User: The site on this DUF2268 domain-containing protein mixes greasy side chains with histidines and charged groups. How can a minibinder cover the former while satisfying the latter?

Target: MGVISTDEWLKKDFDRPVQMMEKLKGAFRNTLDGDVIYQHLMKHGMYSPTQRTKLTWEHLRDNDAWKKTQALFMAYKKLWGGPDVPIYIFPLMSSGMRKKTNEMKSGLAFEDKLFLFYDKDIDDKEMEAVLIHEYHHVCRLHHLEKEQKEFTLLDTMVMEGLAERTVERYLGAKYLARWTKLYQEDKLQEFWSKHIEGQHSIKRTEPLHDILLRGQKGYPHMLGYCCGFYLVGKSEKISVKKSFIIQSEEFL

Starting binder: MRISPEEFLRKVLDMFGNDGTSLLELAVMAYRIYVRKYGSSPEEFAEAVRRVLGEARAEAFLAEVERQ

Backbone model:
């Protein structure tokens, strides 16, 4: 387990990503075909084949991105006592095609598997930052015994806040996602009181959850993400291992 | 025999619903794939969204599809 040899998949099928995704059907319980898997991964930053993304693939291959990620995974798995999960690495889509939310461009975490999407120019510390963030999600999902469909807005906000504060712990503020720097603390306290404090118990199944989380429909951009980062950051520091099991309400 | 919109939507949500992706985004994605493969209308697919995710999500789905 750990990093899957998707570099070998790309060597054979870079120009045929739907066919390449047939190798992932087992990871999704063979319920839908590779076209569905590819469309979903593209939403999260997976490349489409162009000359530019082929250069991305070749640079990642030549810079040993798979080997480097495996070494980082082995270190953090040991350090955190975390689960052994498959990790699938693919080139990131072209910058002109990426969604505006930075988190969706870097990775996609499940309880039992992890996808990482790397830009051509990703450096070793950026690889480490993405892995810390996404593997924290894997570890916390593994320990919470709660399906994400059952999450409240608070749960989602704490999940994102803990992951990014863990990046800060190991790598410093330089490698934090850009959305963490959108607002000063005074503004975040105002946003919390005005928009979040009275309604953080709404369920993920309610439309308002996503609206508040991402700052849609006139709410401040990335409101829930930023408030979660703020909430976790002002609380008493806990160990990374405790952050996998602590209930979200402990941060209120 | 084509898979029903409701069954297709349930499979997409089961496959991806635990990865933190917005349920509305998944419903819109499911609709676009379904239309491409089998044909459908926003209204037909919205009924599946209503049964699976409720009235509020079905209304948001229709608004999002019309915006695009």
């Amino acid at each position: 387990m750990g990093v899957i040899s998707t570099d070998e998949w790309l060597k054979k099928d870079f120009d045929r990503p739907v066919q390449m995704m047939e190798k992932l059907k087992g990871a999704f319980r063979n319920t839908l075909d590779g076209d569905v898997i590819y469309q979903h991964l593209m939403k999260h930053g997976m490349y489409s084949p162009t000359q530019r993304t082929k250069l991305t693939w070749e640079h990642l291959r030549d810079n040993d991105a798979w080997k480097k990620t495996q070494a980082l995974f082995m270190a953090y798995k040991k350090l955190w006592g975390g689960p052994d999960v498959p990790i699938y690495i693919f080139p990131l889509m072209s910058s002109g095609m990426r969604k505006k939310t930075n988190e969706m461009k870097s990775g996609l975490a499940f309880e039992d598997k992890l996808f990482l999407f790397y830009d051509k120019d990703i450096d070793d510390k950026e690889m480490e930052a993405v892995l810390i963030h996404e593997y924290h999600h894997v570890c916390r999902l593994h320990h919470l015994e709660k399906e994400q469909k059952e999450f409240t807005l608070l749960d989602t906000m704490v999940m994102e806040g803990l992951a990014e504060r863990t990046v800060e712990r190991y790598l410093g503020a330089k490698y934090l996602a850009r959305w963490t720097k959108l607002y000063q603390e005074d503004k975040l306290q105002e946003f919390w009181s005005k928009h979040i404090e009275g309604q953080h118990s709404i369920k993920r199944t309610e439309p308002l959850h996503d609206i508040l989380l991402r700052g849609q429909k006139g709410y401040p951009h990335m409101l829930g993400y930023c408030c979660g980062f703020y909430l976790v950051g002002k609380s008493e520091k806990i160990s990374v291992k405790k952050s996998f099991i602590i209930q979200s309400e402990e941060f209120l | 025999m084509r898979i029903s919109p409701e069954e297709f939507l349930r499979k997409v949500l089961d496959m991806f619903g635990n990865d933190g992706t917005s349920l509305l985004e998944l419903a819109v994605m499911a609709y676009r794939i379904y239309v491409r493969k089998y044909g459908s209308s926003p209204e037909e697919f919205a009924e599946a969204v209503r049964r699976v995710l409720g009235e509020a999500r079905a209304e948001a789905f229709l608004a999002e599809v019309e915006r695009q």

Model: Burying hydrocarbon is generally favorable, but burying a polar group costs it its water, so it needs a partner. Here, binder helices 1 and 2 cover the target helix bearing V36 and H40, while the loop between them and helix 4 reach the target loop around R204. Every structure is computed, and every effect comes from a prediction model's rating of the interface, not a measurement. Each variant is compared with the reference, the best design so far.

User: What do F8Q, F16Y and S22R do?

Model: This variant scores below the starting design. Originally, F8 covers target L32, F16 sits among target F28, V36 and H40, and loop residue S22 hydrogen-bonds to target D210. The variant cannot be placed reliably, so its contacts are unknown.

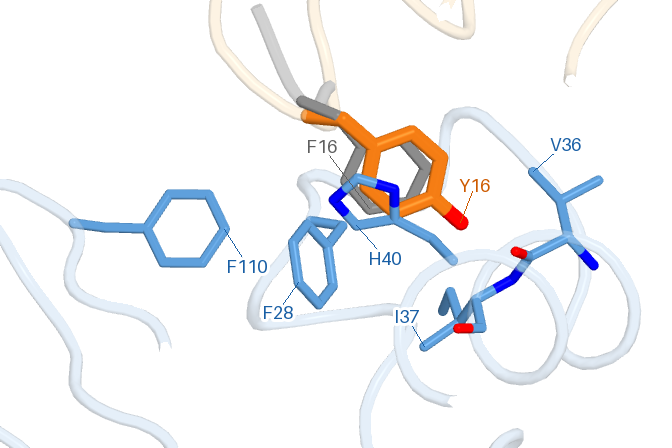
F16Y near target F28, V36 and H40, with the variant overlaid on the earlier pose; old side chains are gray, new ones orange and target residues blue. In every panel, a dashed line is a polar contact in that particular model; only those that persist from model to model count as bonds in the text.

User: And R36K with R57M?

Model: Predicted affinity rises sharply, making this the reference. In helix 4, R57 bonded to the target backbone at 204–206 and paired with target D210; methionine simply lies against target T205 and P207. In helix 2, position 36 gives up its salt bridge to target D35, which binder K37 takes over. Perhaps a nonpolar chain is cheaper to bury against that loop, though neither mutation is isolated.

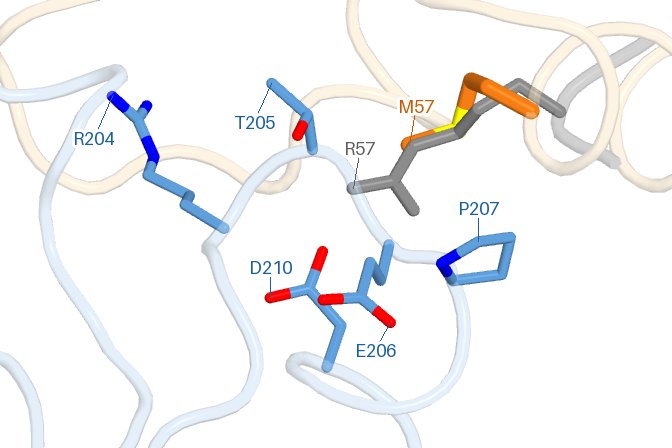
R57M beside target T205, P207 and D210.

User: What about adding D19S, M29L and R50A?

Model: The variant scores above the reference, and all three carry forward. Loop residue D19 hydrogen-bonded to target H40 and touched L108 and F110. Serine keeps F110 and makes backbone hydrogen bonds to target Q148 and R204. L29 retains methionine's contacts with target Q39 and H40 but not K43; position 50 stays off the interface. Removing a charge from nonpolar surroundings may help.

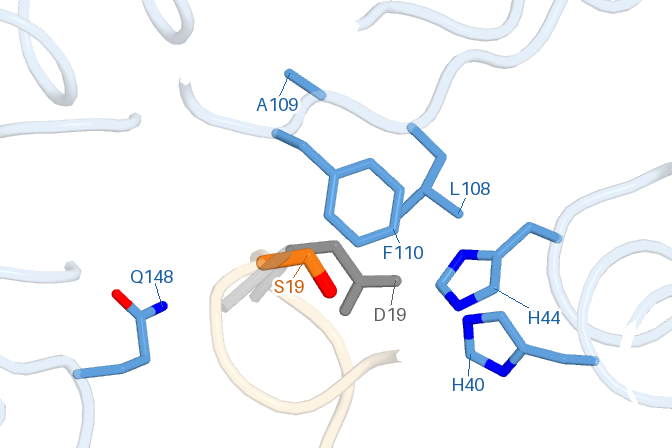
D19S near target H40, F110 and Q148.

User: How do D14W and F16E fare in helix 1?

Model: They score far below the reference. W14 trades a salt bridge with target R29 for packing against F28 and R29. E16 pairs with target R204, abandoning the F28, V36, I37 and H40 pocket, and the helix loses target L32. The new ion pair seems poor compensation for the buried ring.

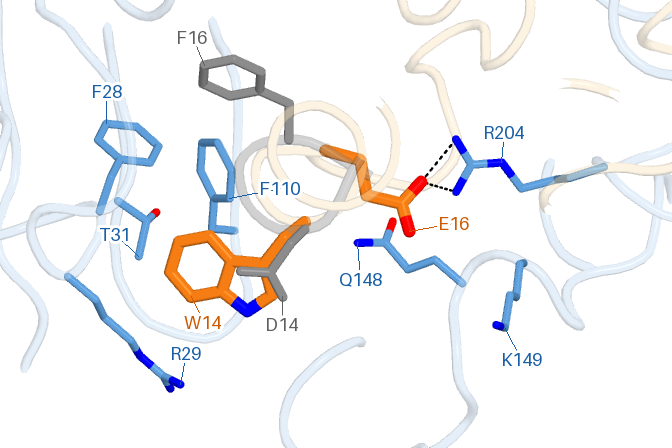
F16E and D14W with target F28, R29 and R204.

User: What happens with V12W, M15L and L23E?

Model: Predicted affinity falls steeply. V12 only grazed the target, but M15 nestled among target F28, T31, L32 and I37, and L23, in helix 2, rested against target R204 and T205. No dependable pose emerges to show whether bulk, branching or charge is responsible.

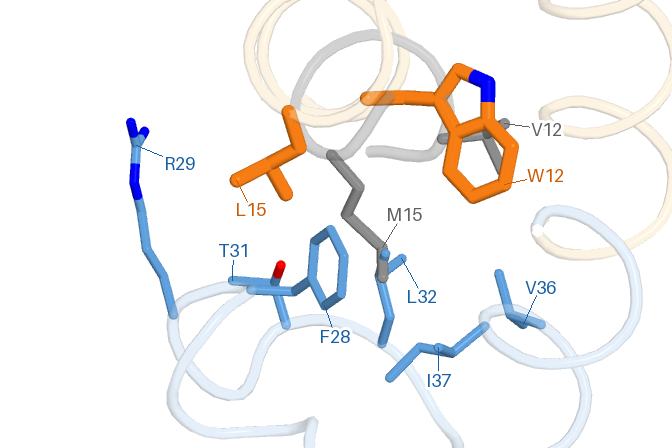
M15L and V12W by target F28, L32 and V36.

User: And D14T with S19M?

Model: That pair scores far below the reference. T14 forfeits the salt bridge to target R29. M19 exchanges serine's backbone bonds for target L141, F151, T156 and M159, while the binder moves and F8 and K11 leave target L32. Reaching this greasy pocket may pull the rest out of register.

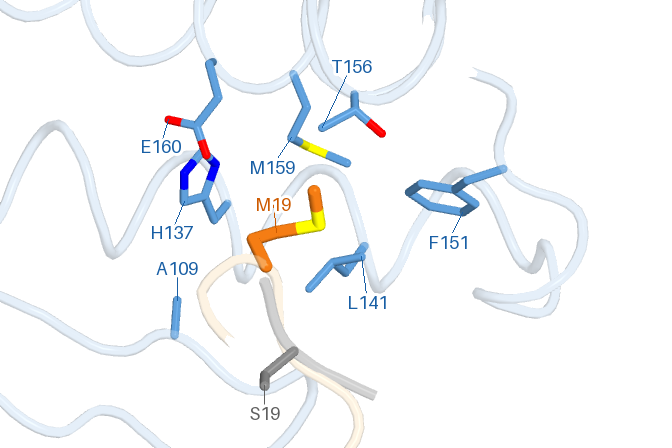
S19M among target L141, F151, T156 and M159.

User: What about K11V, V12S and L26R?

Model: Predicted affinity falls. In helix 1, V11 keeps target L32 but loses T31, and S12 gains a hydrogen bond to target H40. Position 26, formerly brushing H40, brings a positive charge near target R204, which is probably repulsive. The binder resettles, with F16 leaving target F28 and V36.

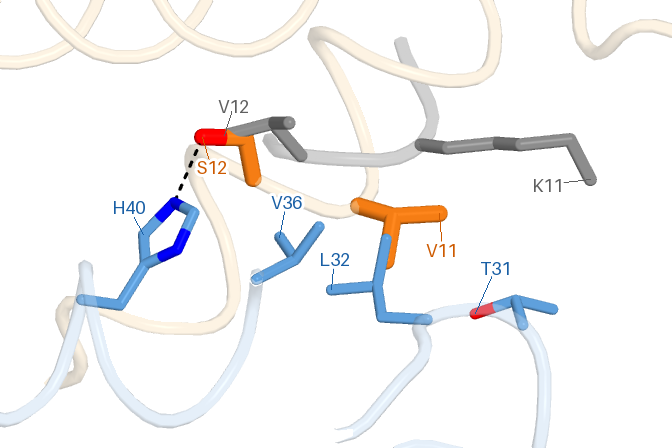
K11V and V12S near target T31, L32, V36 and H40.

User: How do L23K and I33V compare?

Model: They score far below the reference, with no trustworthy placement. Lysine would put a like charge where leucine met target R204, and valine shortens a helix 2 side chain covering target V36 and Q39. Either could contribute.

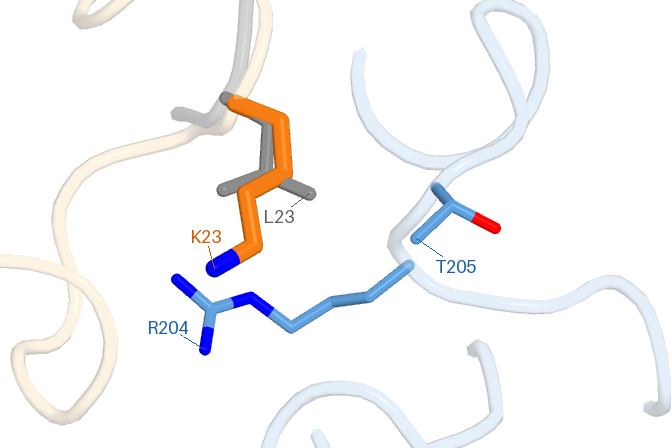
L23K beside target R204 and T205.

User: What follows from F16Y, L23M and M57F?

Model: A large fall in predicted affinity. Y16 leaves phenylalanine's pocket and just skims target F110, perhaps because its hydroxyl is costly to bury. M23 keeps target R204 but loses T205. F57 extends from target T205 to E206 and P207, without rescuing the variant.

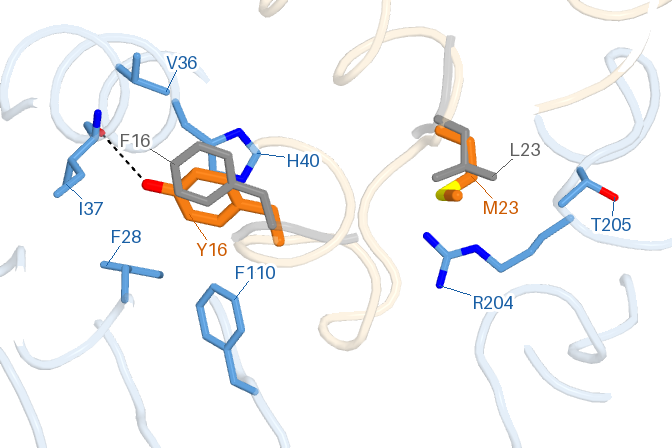
F16Y and L23M with target F28, V36, F110, R204 and T205.

User: And two histidines, S22H and L29H?

Model: The variant scores far below the reference. H22 replaces serine's hydrogen bond to target D210 with packing against D210, L213 and R214. H29 touches target Q39 and K43 and bonds to the H40 backbone, where leucine offered nonpolar contact. The lost serine bond may matter, but the contacts give no clear cause.

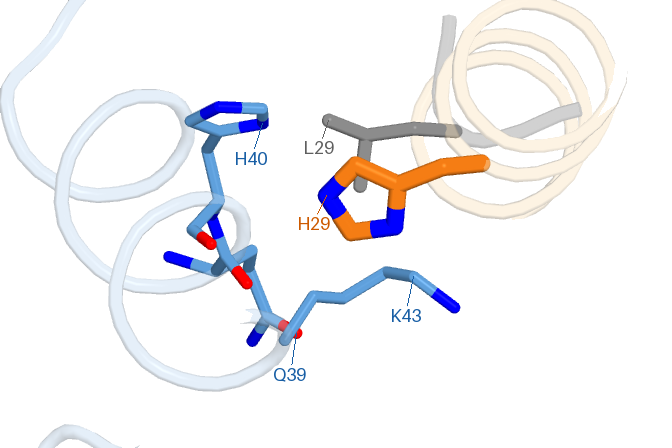
L29H beside target Q39, H40 and K43.

User: What does S19M do alongside A60I?

Model: Predicted affinity falls a long way, and the binder's position becomes uncertain. Both mutations enlarge small residues: S19 by target F110, and A60, in helix 4, against target P207. Crowding is plausible but unconfirmed.

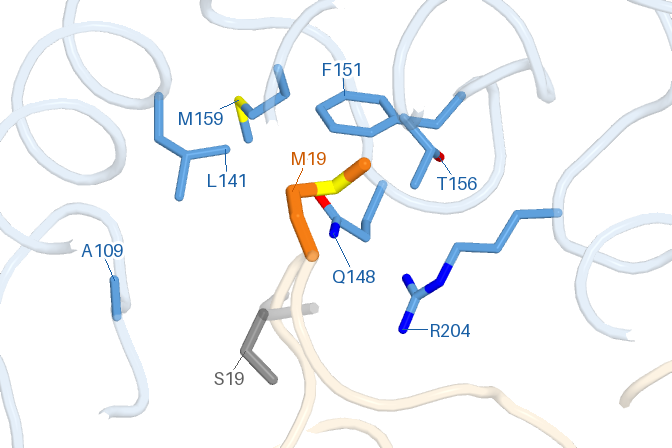
S19M near target L141, Q148 and F151, with the variant overlaid on the earlier pose.

User: What about the conservative pair D14E and F16Y?

Model: It scores far below the reference. E14 preserves the salt bridge to target R29, but Y16 leaves the pocket for target Q148 and R204, hydrogen-bonding to the latter. The binder shifts and helix 1 loses target L32. This points toward the tyrosine, whose hydroxyl seems to prefer polar company.

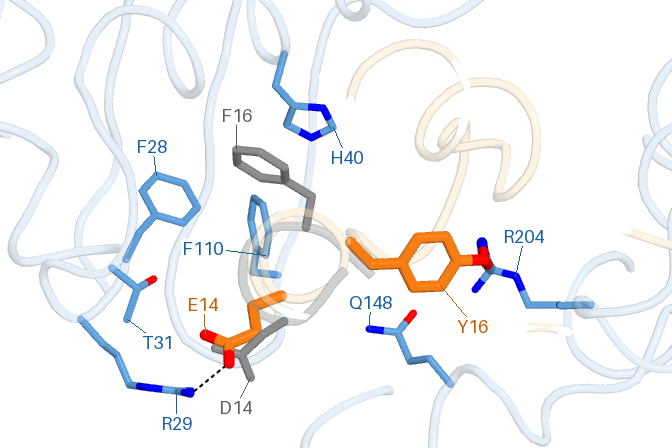
F16Y and D14E with target F28, R29, Q148 and R204.

User: How do D14Y, L23Y and L29R turn out?

Model: Predicted affinity falls. Y14 replaces the salt bridge to target R29 with a hydrogen bond and packing. Y23 keeps leucine's partners and adds a bond to the target K149 backbone. Arginine at binder position 29 trades nonpolar contact for hydrogen bonds to target H40 and H44. These bonds may not repay the water they displace.

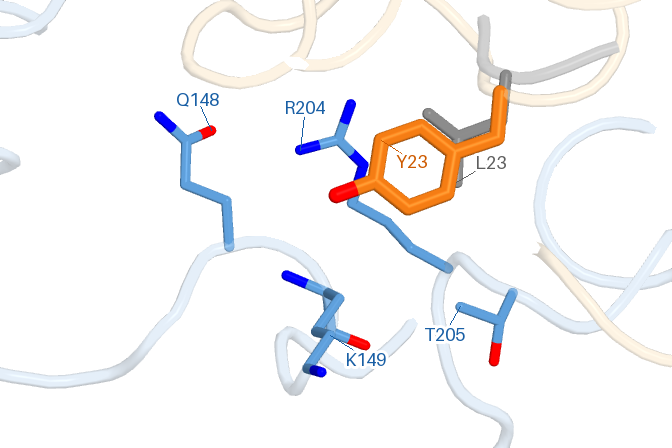
L23Y near target K149, R204 and T205.

User: And F8P, L23M and L53N?

Model: Together they score far below the reference. P8 loses target L32, and proline may distort helix 1, where K11 also lets go. M23 again misses target T205, while N53 in helix 3 only brushes it, as leucine did.

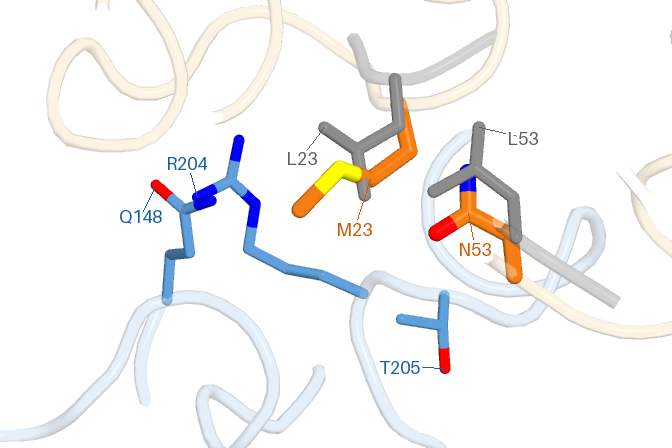
L23M and L53N near target R204 and T205.

User: What about F8I with L23N?

Model: Predicted affinity falls sharply, and no reliable arrangement remains to inspect. Isoleucine removes the ring covering target L32, and asparagine puts a polar amide where leucine met target R204 and T205. Both could weaken nonpolar packing.

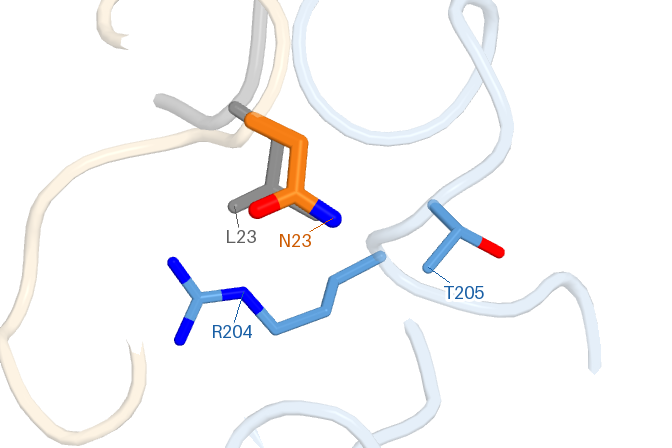
L23N beside target R204 and T205.

User: How do L23M, L26W and A56L do?

Model: They score far below the reference. W26 meets target H40 more fully than leucine, and L56 in helix 4 keeps alanine's contact with target P207. However, M23 loses target T205, F8 and K11 lose target L32, and F16 loses target V36. The added bulk may pry helix 1 away.

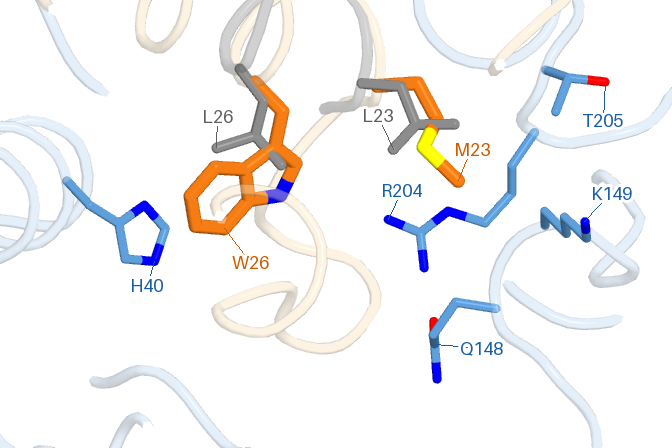
L23M and L26W with target H40, R204 and T205.

User: And S19D with L29N?

Model: Predicted affinity falls. D19 regains its original contacts with target H40, L108 and F110 but loses serine's backbone bonds. N29 leaves target Q39 and H40 for K43. This fits a preference for serine at 19, leucine at 29, or both.

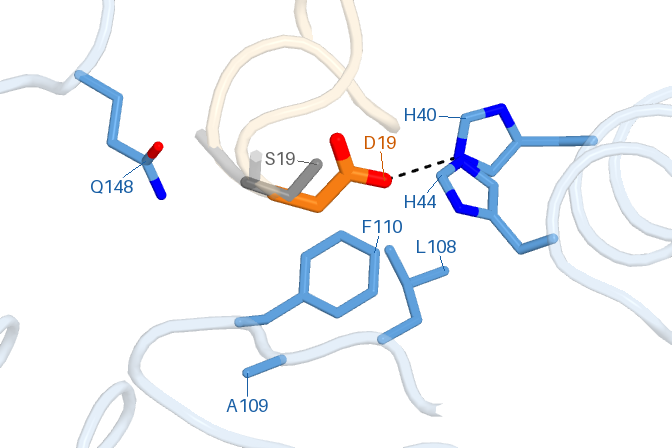
S19D near target H40, L108, F110 and Q148.

User: Which design comes out best?

Model: The one carrying D19S, M29L, R36K, R50A and R57M, which scores far above the start and has a confidently predicted interface.

Final binder: MRISPEEFLRKVLDMFGNSGTSLLELAVLAYRIYVKKYGSSPEEFAEAVARVLGEAMAEAFLAEVERQ

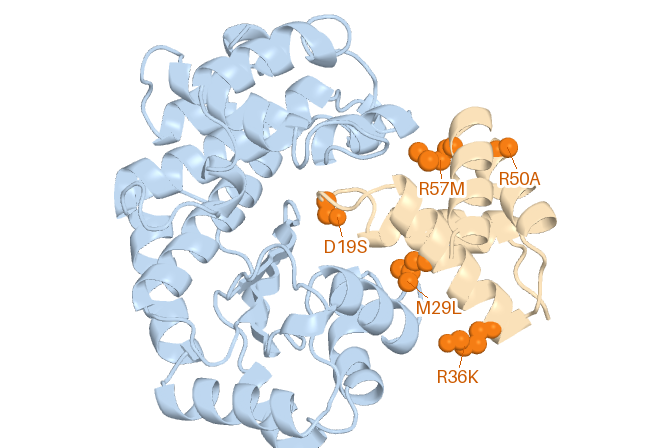
The final complex, with the target pale blue, the binder pale orange and side chains differing from the start as orange spheres.

User: So what does this target want?

Model: Since mutations come in groups, individual preferences are inferences. The predictions favor a nonpolar face on helix 1: F8 and the hydrocarbon stem of K11 over target L32, with M15 and F16 around target F28 and I37. At its edge, D14 pairs with target R29.

In the loop, they favor small residues: G17, S19 and T21 make backbone hydrogen bonds to target R204, and S22 bonds to target D210. Helix 2 does best with aliphatic side chains, L23 against target R204 and T205, and L29 and I33 along target V36, Q39 and H40, while K37 pairs with target D35. Helix 4 meets target T205 with M57 and P207 with the small A56 and A60.

The predictions argue against a hydroxyl or charge at 16, bulk at 19 or 22, polar residues at 29, replacing F8 or L23, and positive charge near target R204. Above all, they disfavor gaining new contacts at the expense of helix 1's nonpolar packing.